# Designing a nanobody against a putative transcriptional regulator from Caldisphaera

Target sequence: MSQDKCELTQNLWEKLAKKWTLAVVYNLGKSNGSGFNELKNNIGNISPSSLVERLTELESMGIIKREVIPNKPPRVLYKLTKKGEELYNILDQLVSWYLKNSEVIIGNKEIA

Starting nanobody, numbered sequentially along the chain: EVQLVESGGGLVQAGGSLRLSCVASGIIDSDGLMAWYRQPPGNERDWVATIVGGDTDYADSVKGRFTVSRDNAKNTLYLQMNSLEPEDTATYYCWDFALRIWGQGTLVTVSS

Binding is judged here from the interfaces of predicted structures, so structures and outcomes alike are computed, not measured.

## The loops around target Phe36 and Asn37

Step 1. What happens on changing the binder's glycine 53 to glutamate and aspartate 55 to tyrosine in CDR2, plus arginine 100 to asparagine in CDR3?

Prediction: A large loss against the starting design, with no reliable pose. Gly53 only grazed target Asn37, while Asp55 and Arg100 formed salt bridges with target Lys40 and Glu59. Removing both bridges may matter, but the mutations' effects cannot be separated.

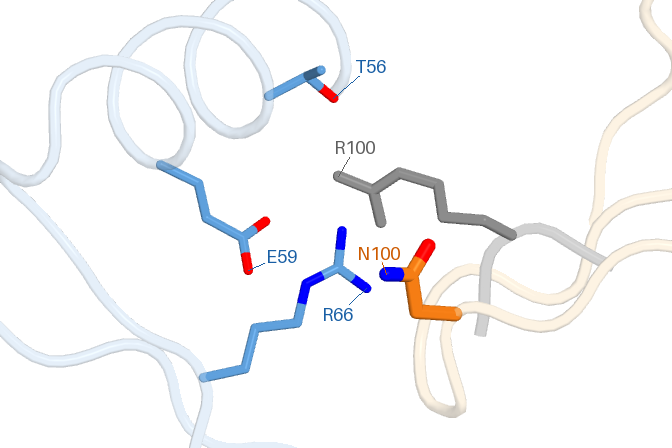
Arginine 100 (gray) to asparagine (orange), with target Thr56, Glu59 and Arg66 in blue. Each close-up shows one of several predicted models, with close polar atoms joined by dashes; some don't hold up in repeat predictions, and the text doesn't count them.

Step 2. How does leucine 33 to isoleucine, in CDR1, fare?

Prediction: The loss is large, and the binder's placement becomes uncertain. Leu33 packed against target Phe36 and Pro48. Isoleucine is similarly hydrophobic but branches nearer the backbone, suggesting that shape matters here.

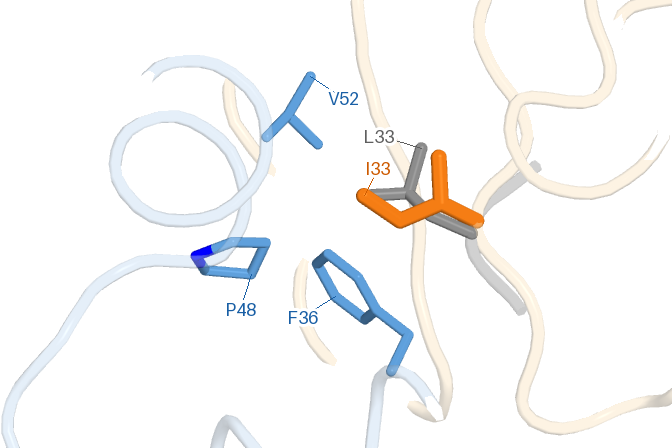
Leucine 33 to isoleucine, beside target Phe36, Pro48 and Val52.

Step 3. What follows from serine 30 to asparagine and aspartate 31 to serine, both in CDR1?

Prediction: A large loss, without a dependable pose. Ser30 hydrogen-bonded to the backbone of target Pro74; Asp31 lay against target Asn37 and formed a salt bridge with Arg75. Serine cannot supply that charge, though either mutation could be responsible.

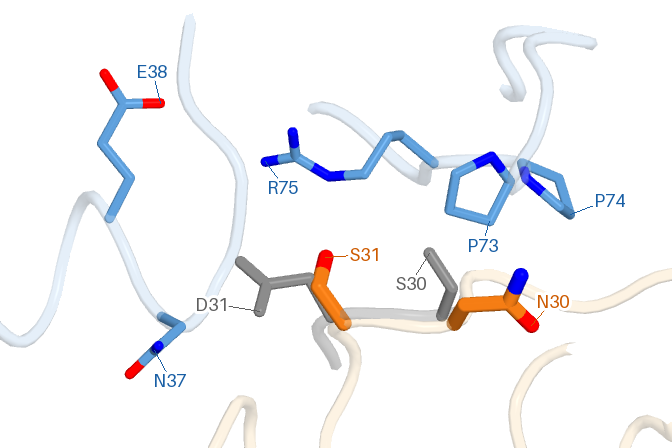
Serine 30 to asparagine and aspartate 31 to serine, overlaid on the earlier pose near target Asn37, Pro74 and Arg75.

Step 4. What about leucine 33 to glycine?

Prediction: This gives a loss and no settled pose. Glycine removes the side chain that covered target Phe36 and Pro48. Together with the isoleucine result, this suggests the patch favors leucine's particular fit.

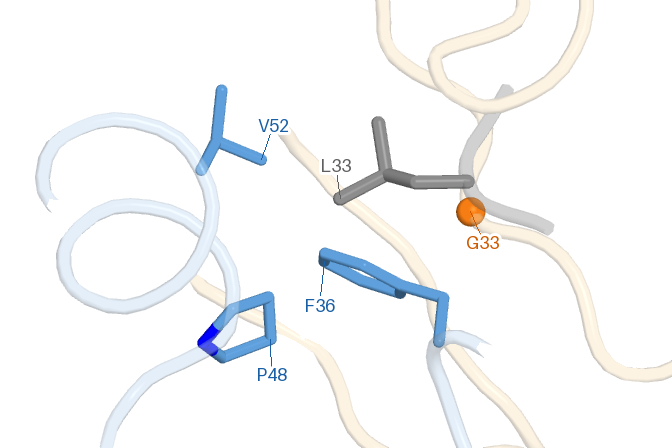
Leucine 33 to glycine, near target Phe36, Pro48 and Val52.

Step 5. What comes of isoleucine 28 to leucine in CDR1 with glycine 53 to arginine?

Prediction: A large loss results, with docking uncertain. Ile28 merely brushed target Pro74, and Gly53 target Asn37, so lost contacts explain little. Position 53 may lack room for a long side chain, but neither glutamate nor arginine was tried alone.

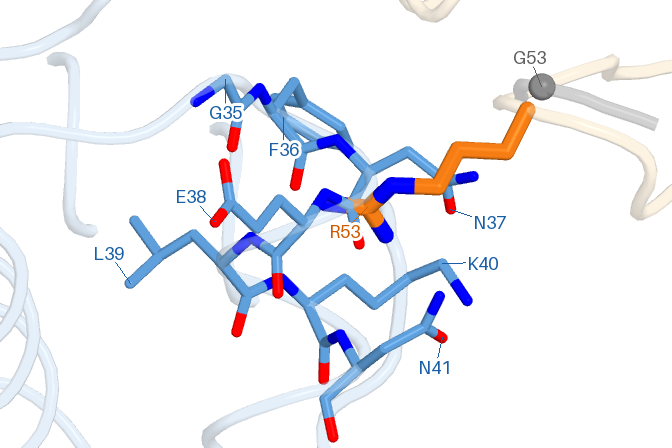
Glycine 53 to arginine, overlaid on the earlier pose near target Asn37 and Lys40.

## The polar rim and its neighbors

Step 6. What do aspartate 55 to glutamate and, in CDR3, alanine 98 to aspartate and arginine 100 to glutamine do together?

Prediction: A gain, making this the best design so far. Glu55 keeps the salt bridge with target Lys40. Asp98 retains alanine's packing on target Val76 and its backbone hydrogen bond to Arg66, and adds a hydrogen bond to Tyr78. Gln100 gives up the bridge to target Glu59 but still rests against Arg66, now without a like charge beside it.

Elsewhere, Leu33 reaches target Val52 and the backbone of Phe97 bonds to target Arg66, while binder Val52 leaves target Lys40. The new bonds and reduced repulsion plausibly help; all three mutations carry forward, none with individual credit.

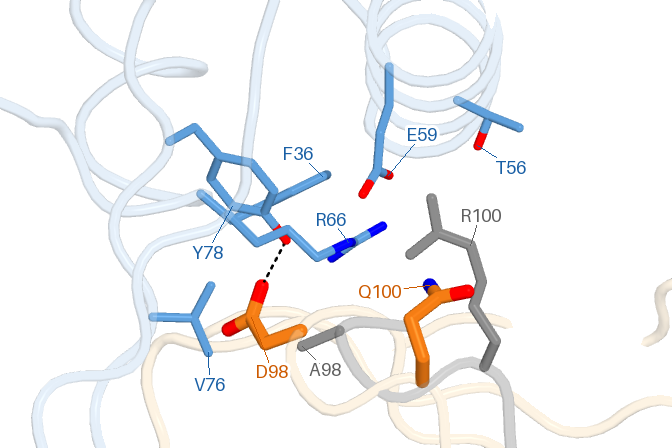
Alanine 98 to aspartate and arginine 100 to glutamine, with target Glu59, Arg66, Val76 and Tyr78.

Step 7. What is the effect of aspartate 57 to glutamate, in CDR2?

Prediction: It brings a gain and is kept in the best design so far. Asp57 had no consistent target contact, whereas Glu57 hydrogen-bonds to both the backbone and side chain of target Ser49. The charge is unchanged, so the extra methylene probably supplies the necessary reach.

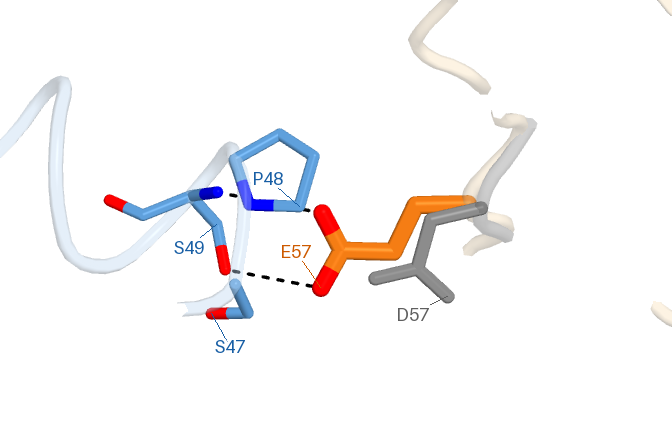
Aspartate 57 to glutamate, beside target Ser47, Pro48 and Ser49.

Step 8. How do valine 52 to threonine, in CDR2, and glutamine 100 to glutamate fare?

Prediction: The pair causes a large loss, leaving no trustworthy pose. Binder Val52 packed against target Phe36, Asn37 and Pro48, where threonine's hydroxyl may be unwelcome. Gln100 rested on target Arg66; an acid might seem suitable there, but its own effect is unknown.

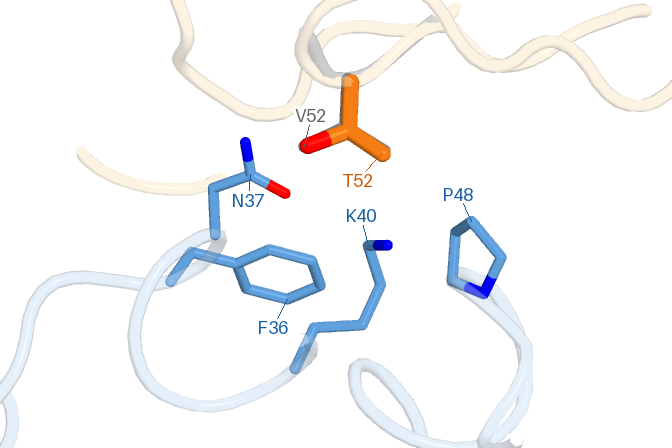
Valine 52 to threonine, overlaid on the earlier pose near target Phe36, Asn37 and Pro48.

## The hydrophobic patch and its edges

Step 9. What happens with isoleucine 27 to phenylalanine in CDR1 and phenylalanine 97 to tryptophan in CDR3?

Prediction: A large loss, with no clear placement. Ile27 lay against target Pro73, and Phe97 nestled among target Phe36, Val52, Leu55 and Tyr78. Both replacements are bulkier, and either might crowd its site.

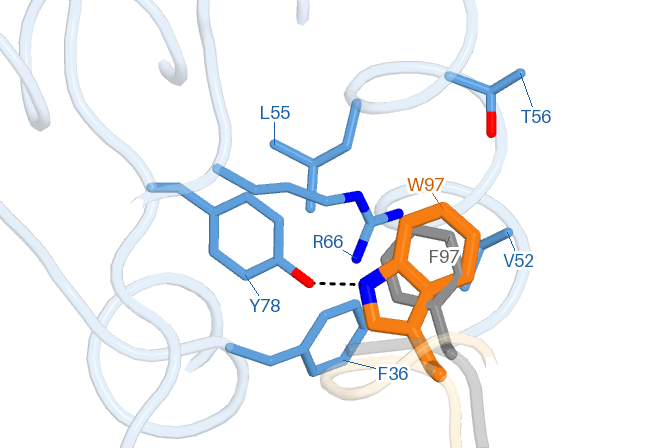
Phenylalanine 97 to tryptophan, among target Phe36, Val52, Leu55 and Tyr78.

Step 10. What about phenylalanine 97 to leucine alone?

Prediction: The outcome is a loss. Leu97 keeps the backbone bond to target Arg66 but, of its former packing partners, touches only Phe36. Asp98 also loses its bond to target Tyr78. New contacts with target Ser47, Ser49 and Pro74 do not compensate, suggesting that the phenyl ring fills this pocket better.

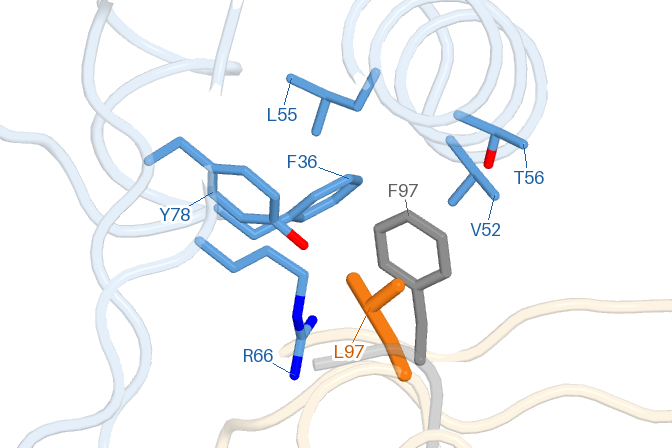
Phenylalanine 97 to leucine, among target Phe36, Val52, Leu55 and Tyr78.

Step 11. What follows from leucine 33 to tryptophan, glutamate 57 to tyrosine and, in CDR3, leucine 99 to phenylalanine?

Prediction: Together they produce a large loss and an unresolved pose. Leu33 fitted against target Phe36, Pro48 and Val52, Glu57 bonded to target Ser49, and Leu99 scarcely met target Val76. Crowding or lost hydrogen bonds could each contribute.

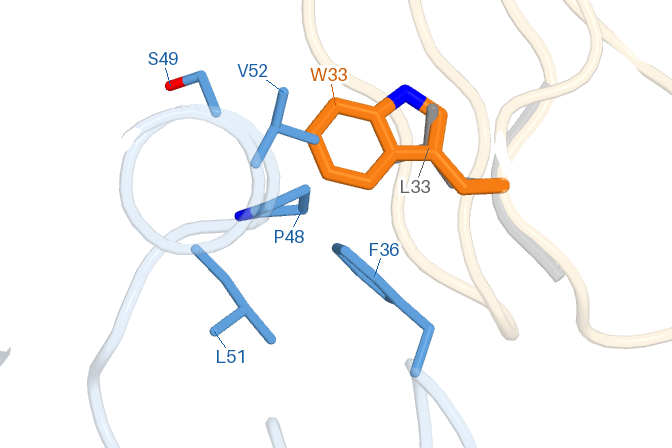
Leucine 33 to tryptophan, overlaid on the earlier pose near target Phe36, Pro48 and Val52.

Step 12. What do valine 52 to tryptophan and glutamate 55 to methionine do?

Prediction: A loss, and the binder docks differently. Trp52 lies against target Val68 and Pro74, away from valine's partners Phe36, Asn37 and Pro48. Met55 makes no lasting contact, where glutamate paired with target Lys40 and touched Pro48. Added bulk and lost charge may both disfavor the earlier pose.

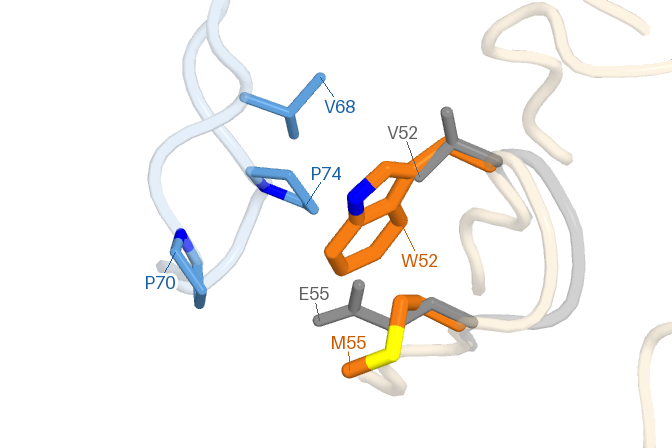
Valine 52 to tryptophan and glutamate 55 to methionine, with the old binder overlaid on the new pose near target Val68, Pro70 and Pro74.

Step 13. How do valine 52 to threonine, phenylalanine 97 to lysine and leucine 99 to threonine fare?

Prediction: There is a large loss, and no credible pose emerges. Leu99 contributed little contact, but binder Val52 and Phe97 both packed on target Phe36. Lysine would put charge in a hydrophobic pocket near target Arg66, a plausible but unisolated cause.

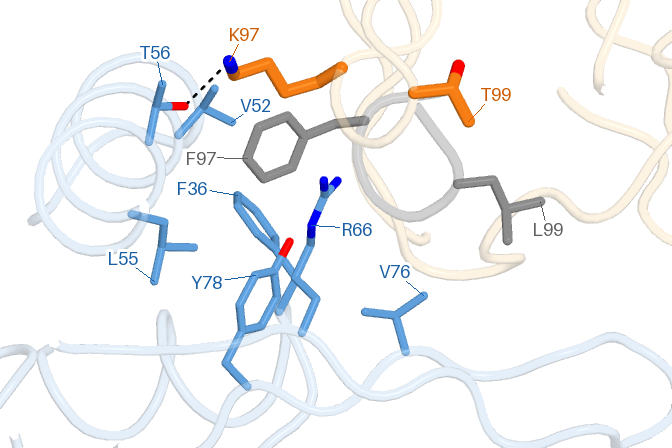
Phenylalanine 97 to lysine and leucine 99 to threonine, near target Phe36, Leu55, Arg66 and Val76.

## Around target Tyr78 and Asn37

Step 14. What comes of aspartate 29 to tyrosine in CDR1 with aspartate 98 to leucine?

Prediction: A large loss, with the pose in doubt. Asp29 only skimmed the target's Pro73–Arg75 stretch. Asp98 hydrogen-bonded to target Tyr78, which leucine's side chain cannot do, although the mutation at 29 may also contribute.

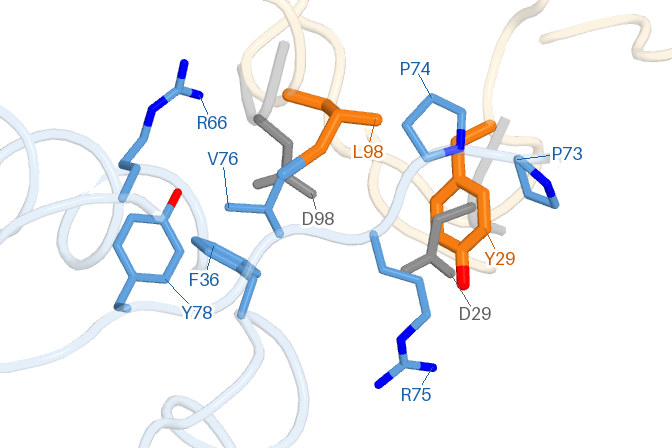
Aspartate 29 to tyrosine and aspartate 98 to leucine, near target Pro73, Arg75, Val76 and Tyr78.

Step 15. What is the effect of aspartate 98 to glutamate?

Prediction: The loss is large, and no firm pose remains. Asp98 sat against target Val76 while bonding to Arg66 and Tyr78. Charge is preserved, so the longer side chain probably fits this site poorly.

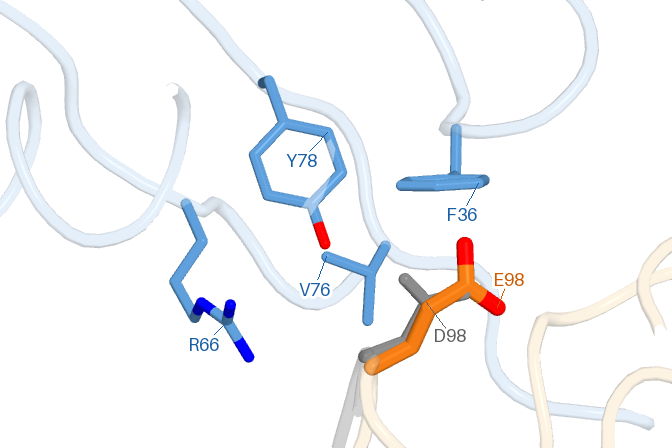
Aspartate 98 to glutamate, beside target Arg66, Val76 and Tyr78.

Step 16. What happens with isoleucine 28 to leucine, glutamate 57 to aspartate and phenylalanine 97 to tyrosine?

Prediction: This combination gives a large loss. Position 28 still only grazes target Pro73. Tyr97 keeps phenylalanine's packing partners, but its hydrogen bond to target Arg66 now comes from the side chain instead of the backbone. Asp57 loses the bonds to target Ser49, and Glu55 slips off target Pro48. Reversing step 7 probably explains part of the loss.

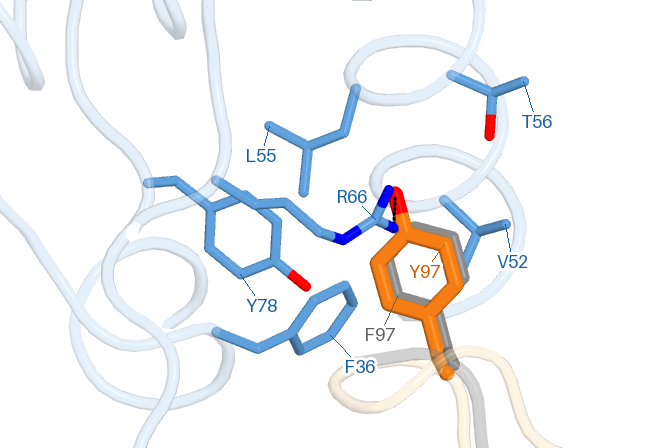
Phenylalanine 97 to tyrosine, among target Phe36, Leu55, Arg66 and Tyr78.

Step 17. What do aspartate 31 to glutamine and, in CDR2, threonine 50 to valine do?

Prediction: They yield a gain, and both join the best design so far. Asp31 had come to make only glancing contact with target Asn37; Gln31 packs against it and hydrogen-bonds through both backbone and side chain. Val50 packs on target Pro48, which threonine hardly reached. Framework Trp47 also meets target Ser49, and Asp98 packs against target Tyr78. Amide pairing and a nonpolar neighbor for proline could both help.

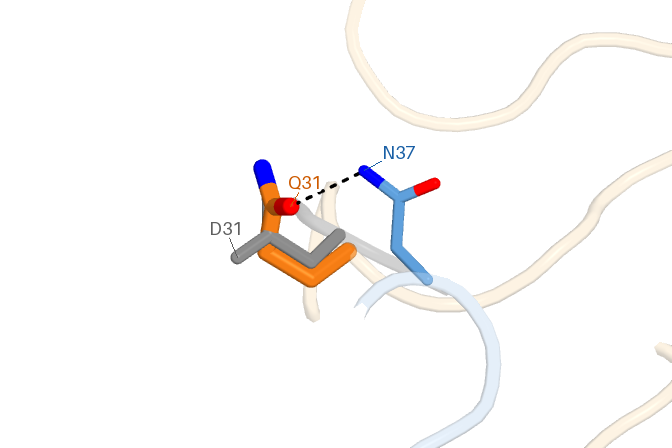
Aspartate 31 to glutamine, beside target Asn37.

Step 18. How does aspartate 98 to tyrosine fare?

Prediction: A large loss, with no convincing pose. Asp98 fitted against target Val76 and Tyr78, bonding to Tyr78 and Arg66. Like glutamate and leucine, tyrosine is larger than aspartate, suggesting that space is tight.

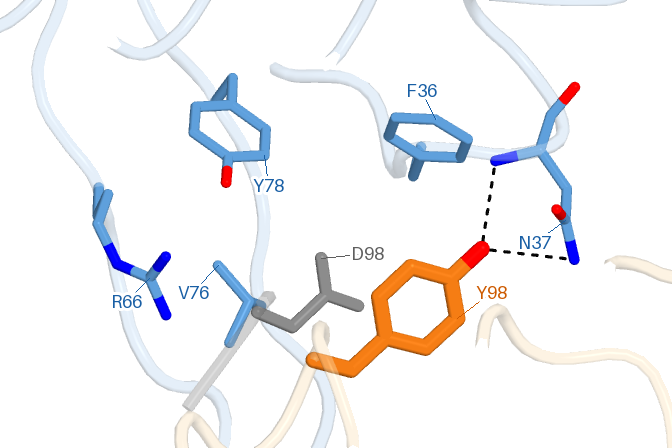
Aspartate 98 to tyrosine, near target Arg66, Val76 and Tyr78.

## What the target wants from a binder

The best design overall, from step 17, carries Gln31, Val50, Glu55, Glu57, Asp98 and Gln100. It shows a large predicted gain over the start, with a moderately confident interface.

Final sequence: EVQLVESGGGLVQAGGSLRLSCVASGIIDSQGLMAWYRQPPGNERDWVAVIVGGETEYADSVKGRFTVSRDNAKNTLYLQMNSLEPEDTATYYCWDFDLQIWGQGTLVTVSS

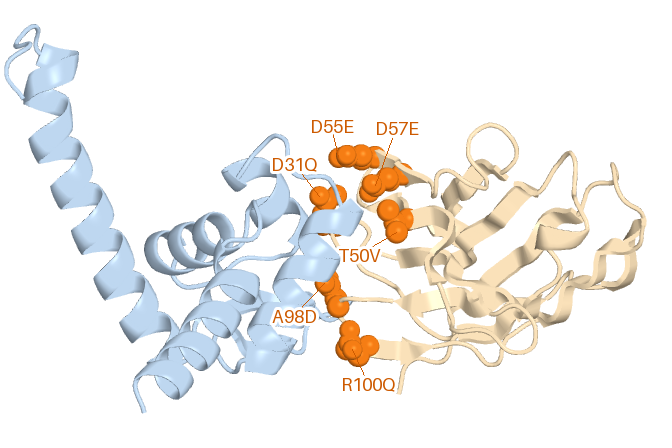
The final complex, with the target pale blue, the binder pale orange and side chains that differ from the start as orange spheres.

The predictions favor a closely fitted hydrophobic center: binder Leu33, Val50, Val52 and Phe97 covering the patch formed by target Phe36, Pro48, Val52 and Leu55.

Around it, they favor polar side chains of suitable length: an acid at 55 for target Lys40, glutamate at 57 to reach Ser49, and aspartate at 98 for Tyr78. Glutamine at 31 by target Asn37 and at 100 by target Arg66 also appear suitable, though neither was introduced alone.

They disfavor reshaping Leu33, shrinking Phe97 and enlarging Asp98. Evidence from combined mutations also cautions against long side chains at 53, and against bulkier or more polar ones at 52 and 97.